The target was a DUF2089 family protein from Flavobacterium.

Target sequence: MKTNLSFDLINGTFHPAEAKNILFTLIKDKINFHELEMFSAYERYGIELPHSKKRVAELKNELLKIEETIKEFEKANADIQIIGSIEMKAVEKKQKHEVF

Starting minibinder sequence: GVHVEFSSPELKREFVRAYRQIVKEVGFTEDEARRFLESMKRFLLFANRGDAEAADQIIEIVADHFAKTEEQREIILKYLREFLAVVMREKAQ

A model of the two together, with the target as the first chain:
């Protein structure tokens, strides 16, 4: 019986510009998700989402760190290895979950 | 309400134009127009920080919230998308 799924989301070696495009696209999608959730919640219900606001700030800081790291590799005339894996597994139900 | 500083006289003119055209063509009441103006200001704040794809999704949220008919929805989408093009041109400069 199958209990888990594991796969590589990213697995390769990239030029600095390719690495930036891949990582920025992923992280900007997460930022957009939270910004759309915050806009919709306030528009529909007048509700602010402090978790989403915190996540946007964290994700923007991650973009800054990634950009700085890529510049360092670019100065070293290096390519960039990126490995990112996803694991999916069932967990027991809870009444509330932290989201994305 | 929301306070917005415009980066240029042209952006302010285009914002006011889009607002007035939507209010006129949709036929908003005074209360609806006031709420819509606040949403347009919030939209502009996000559009200045976000990319065009995210800003367009926000335009759809605003249109869905204020439109009572598909015709009204298409009016709001048309003018807000025209205004978004102005915002994106200024950001590229």
């Amino acid at each position: 019986m199958k209990t888990n799924l594991s796969f590589d989301l990213i697995n390769g070696t990239f030029h600095p510009a390719e690495a930036k495009n891949i990582l920025f696209t992923l992280i900007k999608d997460k930022i957009n998700f939270h910004e759309l959730e915050m806009f919709s919640a306030y528009e529909r219900y007048g509700i602010e989402l402090p978790h989403s606001k915190k996540r946007v700030a964290e994700l923007k800081n991650e973009l800054l760190k990634i950009e700085e790291t890529i510049k360092e590799f670019e100065k070293a005339n290096a390519d960039i290895q990126i490995i990112g894996s996803i694991e999916m597994k069932a967990v027991e139900k809870k009444q509330k979950h932290e989201v994305f | 309400g929301v306070h917005v500083e415009f980066s240029s006289p042209e952006l302010k003119r285009e914002f006011v134009r889009a607002y007035r055209q939507i209010v006129k063509e949709v036929g908003f009441t005074e209360d609806e127009a006031r709420r819509f103006l606040e949403s347009m200001k919030r939209f502009l704040l996000f559009a200045n920080r976000g990319d065009a794809e995210a800003a367009d999704q926000i335009i759809e949220i605003v249109a869905d919230h204020f439109a009572k008919t598909e015709e009204q929805r298409e009016i709001i989408l048309k003018y807000l998308r025209e205004f978004l093009a102005v915002v994106m041109r200024e950001k590229a400069q």

All structures and binding effects described here were predicted by computation, not measured.

## Variant 1: I61T + H65V

On the binder's third helix, I61 rested against target F39 and S40, and H65 against target E43. Mutating them with I61->T + H65->V was predicted to be neutral, so the starting design remained the parent sequence. Both smaller residues kept those contacts, perhaps explaining the tolerance. V65 also reached target R44, which gained a salt bridge with binder D64.

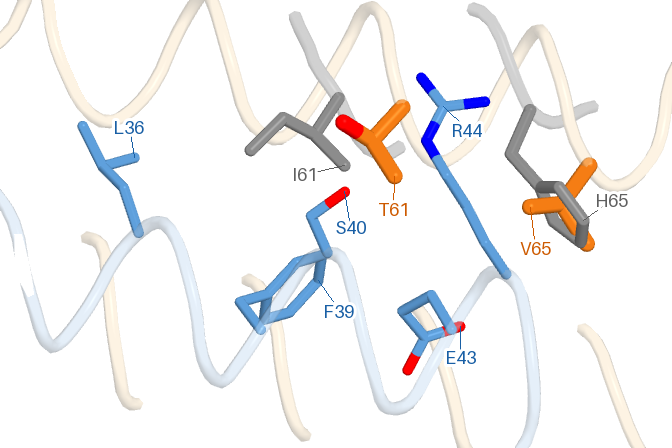
I61->T + H65->V is shown with old side chains in gray, new ones in orange, and target residues, including F39, S40 and E43, in blue. Here and below, any dashes link polar atoms that lie close in one sampled model; the text counts only contacts that most of the models share.

## Variant 2: F66D

F66->D replaced a third-helix ring that only grazed target E43. The variant ranked worse and could not be placed reliably on the target. Aspartate may have repelled E43 or disturbed the binder's own packing.

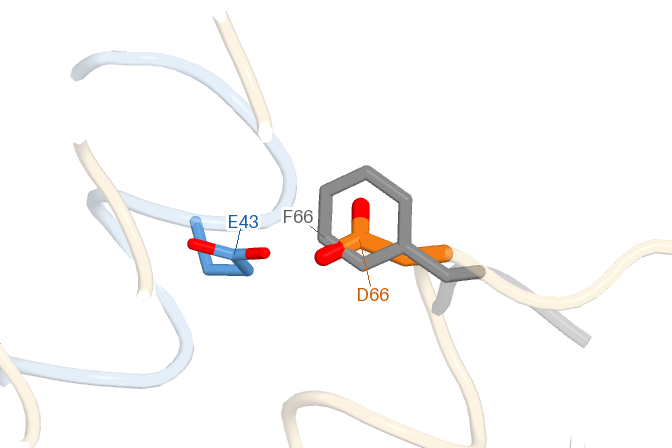
F66->D appears beside target E43.

## Variant 3: I58L + I61L

I58->L + I61->L reshaped two third-helix residues that shared target F39, with I58 also touching target L36 and I61 target S40. The pair was predicted to be deleterious. No dependable binding mode emerged, hinting that shape mattered here beyond hydrophobicity.

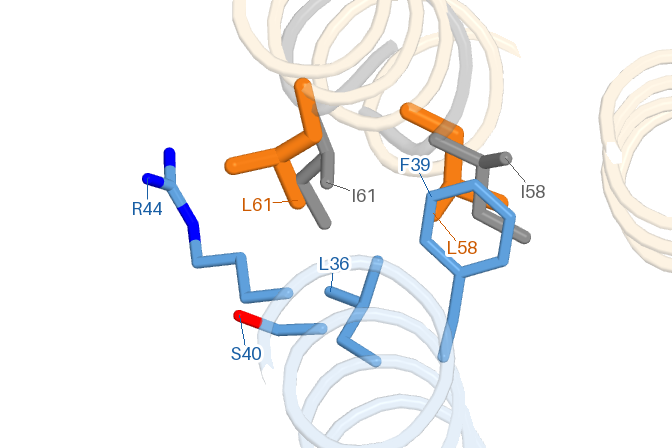
I58->L + I61->L is shown with target L36, F39 and S40.

## Variant 4: A52G + F66Y

A52->G + F66->Y altered two peripheral third-helix residues: A52 had no consistent target partner, and F66 brushed target E43. This variant ranked worse, and its placement was uncertain. The contacts offered no explanation, although glycine can destabilize a helix.

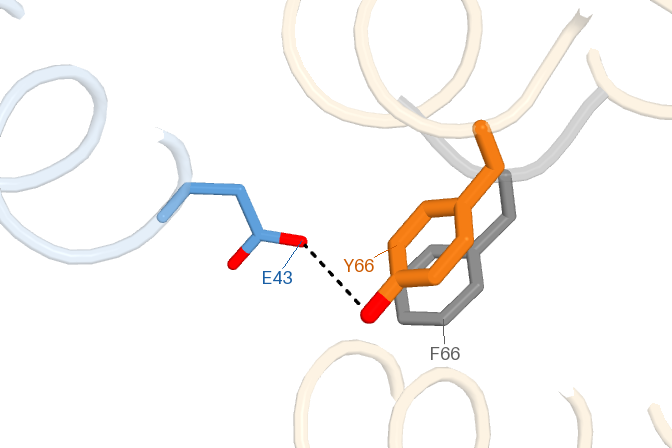
F66->Y is drawn near target E43.

## Variant 5: F43M + H65R

Binder F43, on the second helix, lightly touched target F39, while H65 lay against target E43. F43->M + H65->R was predicted to be deleterious. Without a trustworthy model of the complex, the cause remained unclear.

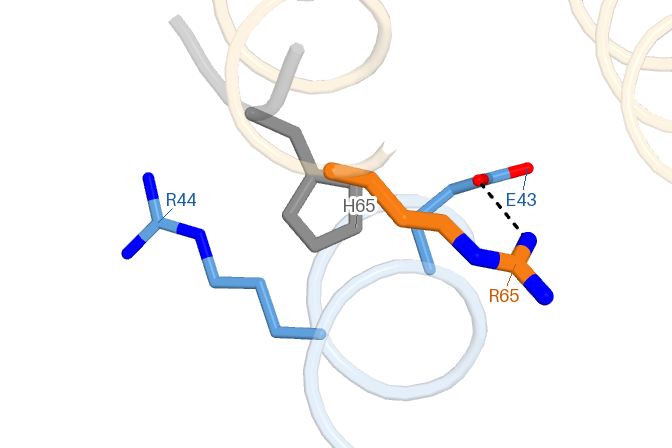
H65->R appears with target E43 and R44.

## Variant 6: I58W + F66Y

I58->W + F66->Y enlarged one residue contacting target L36 and F39 and another skimming target E43. The design ranked worse and found no convincing orientation. Tryptophan may have been too bulky, but the tyrosine could also have contributed.

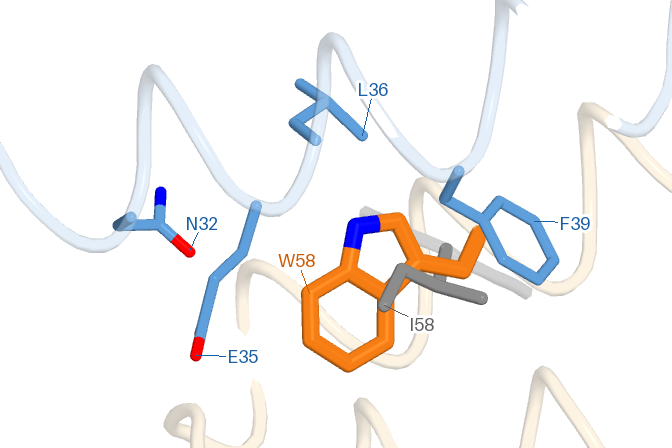
I58->W is shown among target N32, E35, L36 and F39.

## Variant 7: G50V

G50->V added a side chain in the loop between the second and third helices, where glycine made no steady target contact. The modelled interface improved, and this became the parent sequence. V50 packed against target E35, and binder F46 gained contact with target M38. Valine probably filled unused space and may have stiffened the loop.

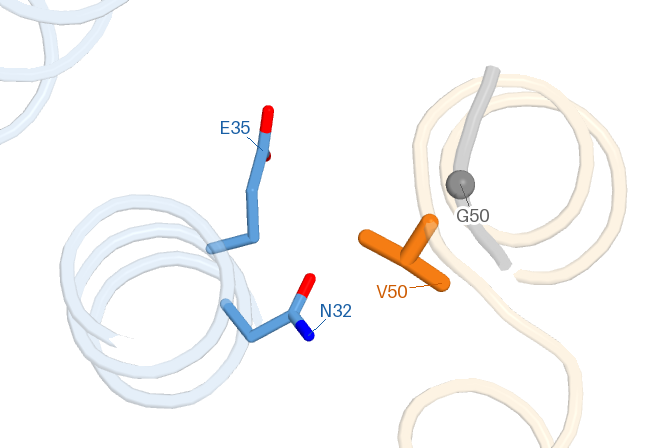
G50->V appears beside target N32 and E35.

## Variant 8: F46K

The second-helix ring of F46 covered target E35, M38 and F39. With F46->K, the modelled interface deteriorated. Lysine formed a salt bridge with E35 and still touched F39, but it lost M38, and binder R42 lost F39. A charge pair apparently could not replace broad aromatic packing.

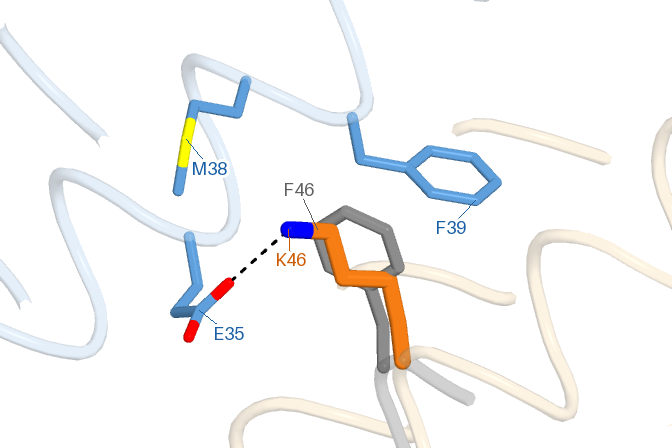
F46->K is drawn with target E35, M38 and F39.

## Variant 9: D51Y + F66Y

D51->Y + F66->Y changed a loop residue hydrogen-bonded to target N32, plus the ring grazing target E43. The combination ranked worse. Y51 touched target K28, I31 and N32 and made a backbone hydrogen bond to N32, while Y66 stayed peripheral. Losing aspartate's side-chain bond may have outweighed the added packing.

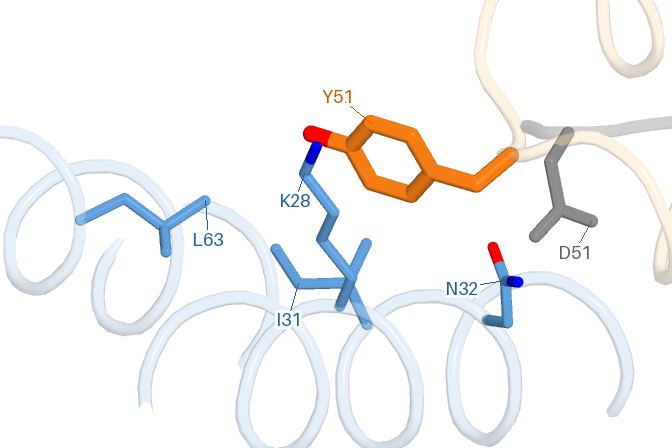
D51->Y is shown with target K28, I31 and N32.

## Variant 10: R49N + A54T

Second-helix R49 formed a salt bridge with target E35 but sat near the positive target K60, while third-helix A54 touched target N32. R49->N + A54->T was predicted to be strongly beneficial, and both mutations were carried forward.

N49 still touched E35, and T54 still touched N32. Target N32 also gained packing from binder V50 and a backbone hydrogen bond with D51, although binder I58 lost target L36. A closer fit around N32 may have helped, but neither mutation could be credited alone.

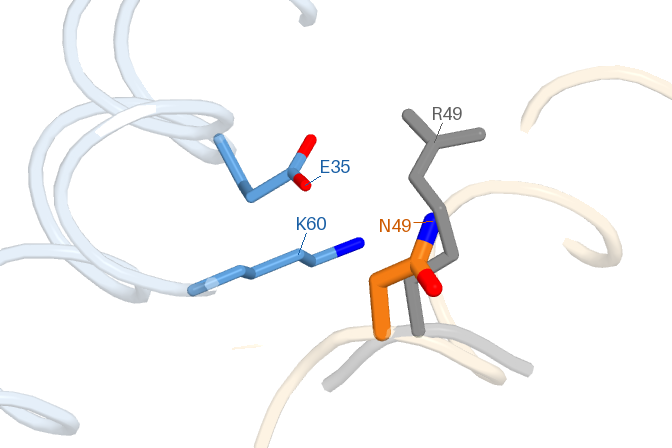
R49->N appears with target E35 and K60.

## Variant 11: F46L + H65K

F46->L + H65->K replaced the ring spanning target E35, M38 and F39 and a histidine hydrogen-bonded to the backbone of target E43. The modelled interface deteriorated sharply. K65 kept that bond and added a salt bridge, but L46 retained only F39, and binder V50 lost target N32. Reduced packing seemed the likelier cause.

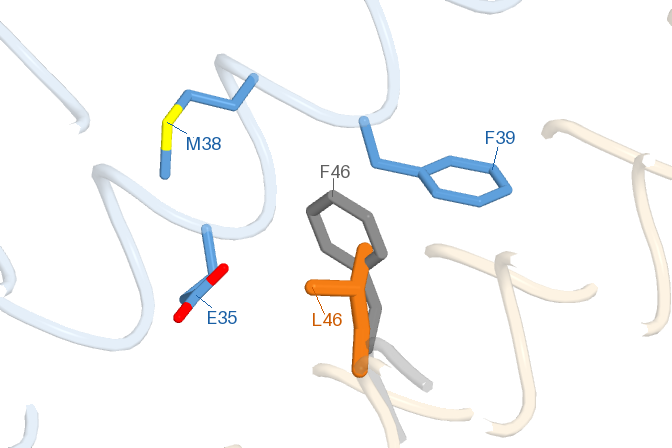
F46->L is shown beside target E35, M38 and F39.

## Variant 12: F43W + N49S

Binder F43 now rested on target F39, and N49 on target E35. F43->W + N49->S ranked far worse. W43 kept its partner, but S49 only skimmed target E35 and K60. Target N32 gained a hydrogen bond from binder T54 while losing V50's packing and the backbone bond with D51, suggesting a displaced loop.

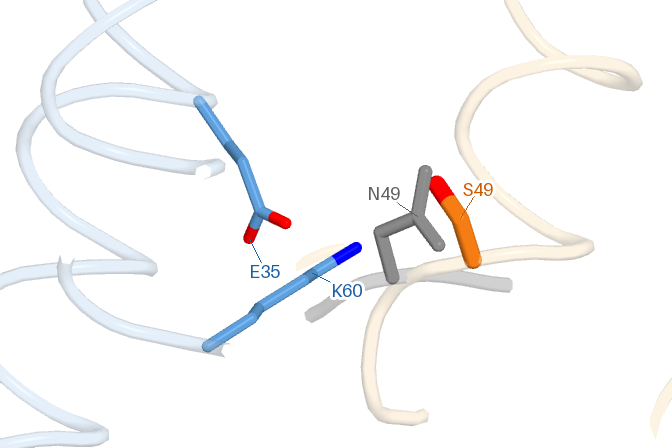
N49->S is drawn near target E35 and K60.

## Variant 13: V50A + D51E

In the loop, V50 touched target N32 and E35, while D51 hydrogen-bonded to N32 near the like-charged target D29. V50->A + D51->E was predicted to be strongly deleterious. A50 hardly reached E35, and E51 left N32 for a salt bridge with target K28. New hydrogen bonds to N32 from binder T54 and Q57 apparently could not replace the loop's grip.

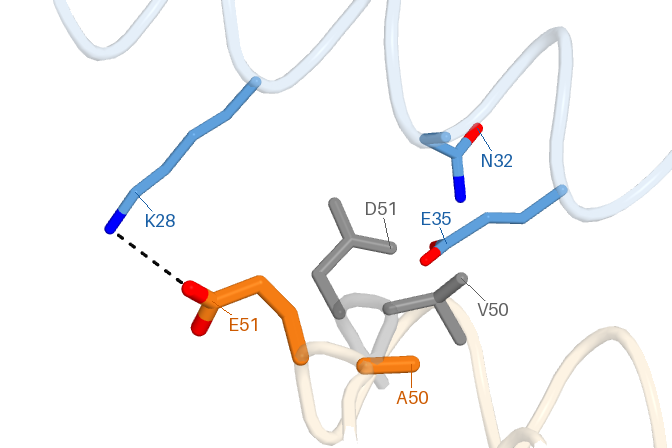
V50->A + D51->E appears with target K28, N32 and E35.

## Variant 14: R42M + F46R

Second-helix R42 lay against target F39 and Y42 and paired with target E43, while F46 covered target E35, M38 and F39. R42->M + F46->R ranked far worse. Most packing survived and R46 formed a salt bridge with E35, but the bridge to E43 disappeared. That loss, the missing ring, or both could have been responsible.

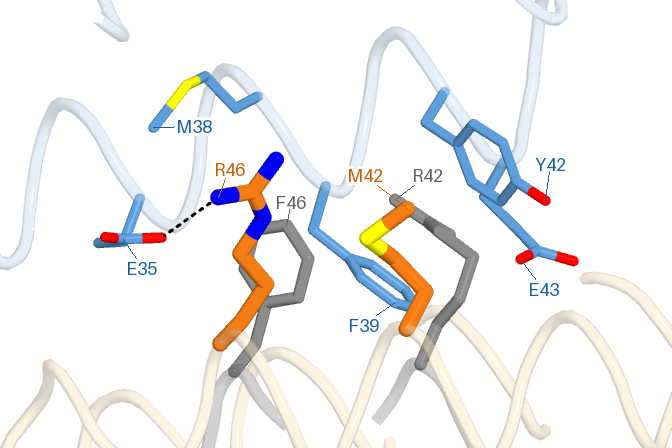
R42->M + F46->R is shown with target E35, M38, F39, Y42 and E43.

## Variant 15: N49Y + V50L

N49->Y + V50->L enlarged two residues touching target E35, of which V50 also met target N32. The modelled interface deteriorated markedly. Y49 found no stable partner, L50 kept only E35, and binder D51 lost its backbone bond to N32. The larger side chains probably fitted this turn poorly.

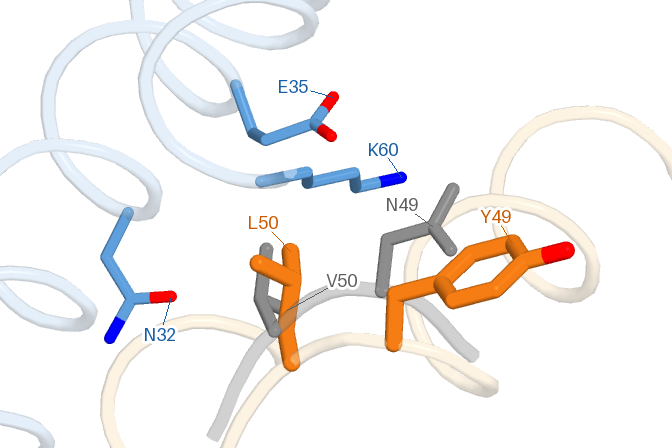
N49->Y + V50->L appears near target N32, E35 and K60.

## Variant 16: S39R + T54Y

Second-helix S39 hydrogen-bonded to target E43, and T54 sat against target N32. S39->R + T54->Y was predicted to be highly deleterious. No reliable complex emerged, so crowding by either large side chain was only a possible explanation.

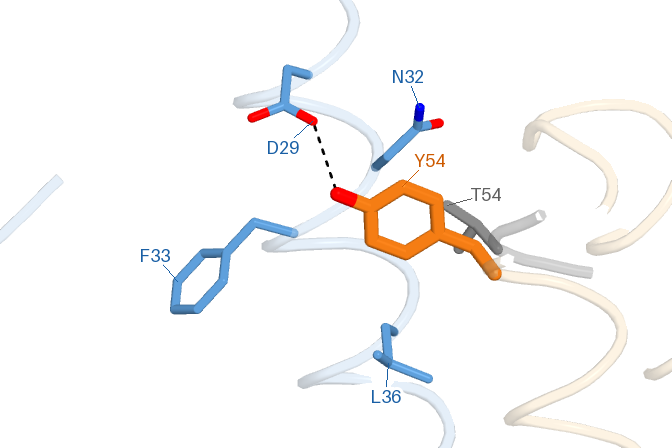
T54->Y is drawn among target D29, N32, F33 and L36.

## Variant 17: N49R + I58G

N49->R + I58->G restored arginine beside target E35 and removed a side chain resting on target F39. The variant ranked better and became the parent sequence. R49 regained its salt bridge with E35, and binder F46 and T54 both reached target L36. Meanwhile, binder R42 and I61 lost F39, and F46 lost target M38. Glycine may have let the helices settle differently against the target, although the pair's effects were not separated.

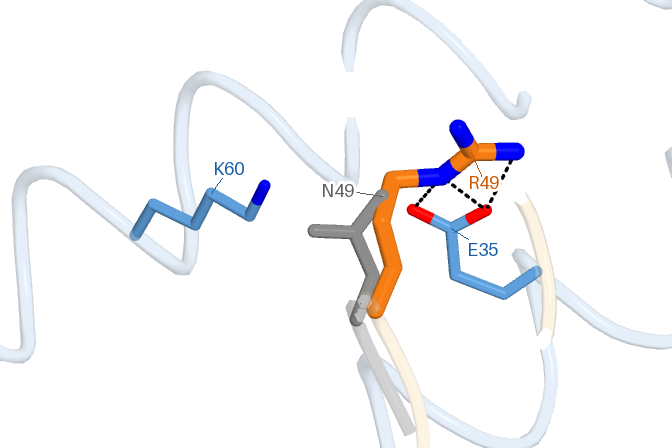
N49->R is shown with target E35 and K60.

## Variant 18: G58A

G58->A added one methyl group where glycine made only glancing contact with target L36 and F39. It ranked far worse. Binder A58 and I61 both packed against F39, but D51 lost its backbone bond to target N32. In this parent sequence, even a methyl may have shifted the binder enough to loosen the loop.

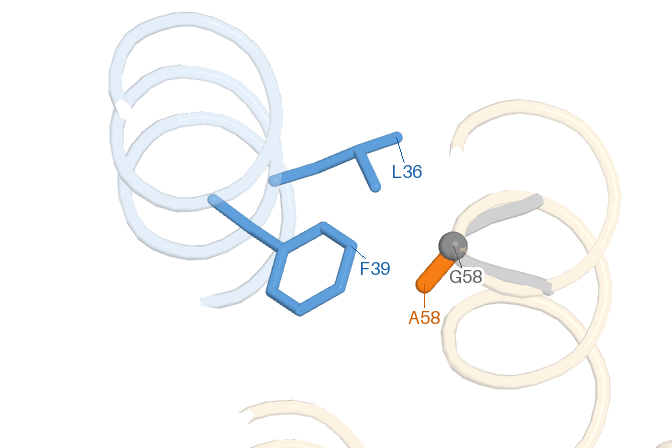
G58->A appears beside target L36 and F39.

## Variant 19: R49N + I61V

R49->N + I61->V changed the arginine paired with target E35 and the isoleucine touching target S40 and R44. The combination was predicted to be neutral, and the parent sequence was kept. N49 touched E35 and hydrogen-bonded to target K60, perhaps offsetting the lost salt bridge, while V61 met target S40 and E43.

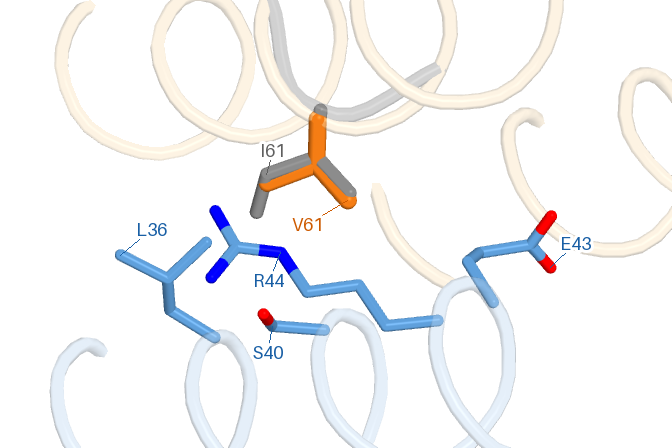
I61->V is drawn with target S40, E43 and R44.

## What the target wants from a binder

Variant 17 was the best overall, ranking far better than the start with a confidently modelled interface. Its net mutations were G50->V + A54->T + I58->G.

Final sequence: GVHVEFSSPELKREFVRAYRQIVKEVGFTEDEARRFLESMKRFLLFANRVDAETADQGIEIVADHFAKTEEQREIILKYLREFLAVVMREKAQ

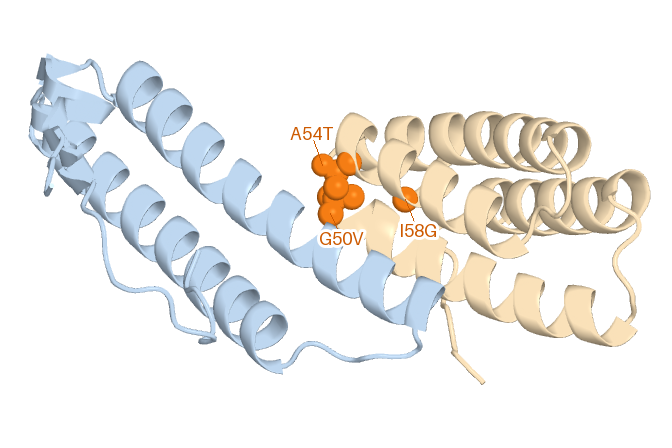
The final complex shows the target in pale blue and the binder in pale orange, with side chains that differ from the start as orange spheres.

The predictions favored a binder that followed the target's helical surface from N32 to R44. At one end, they favored valine at binder position 50 and aspartate at 51, packing against and hydrogen-bonding to target N32, with a compact threonine at 54 alongside. In the middle, they favored phenylalanine at 46 across target E35, L36 and F39, with glycine leaving room at 58. At the other end, binder S39, R42 and H65 supplied hydrogen bonds and positive charge to target E43.

Binder position 49 accepted arginine or asparagine, and 61 tolerated smaller branched residues in paired mutations. The predictions argued against replacing the ring at 46, adding bulk at 58, or trading the loop's hold on target N32 for contacts elsewhere. A new salt bridge did not rescue any variant that gave up the ring or that hold.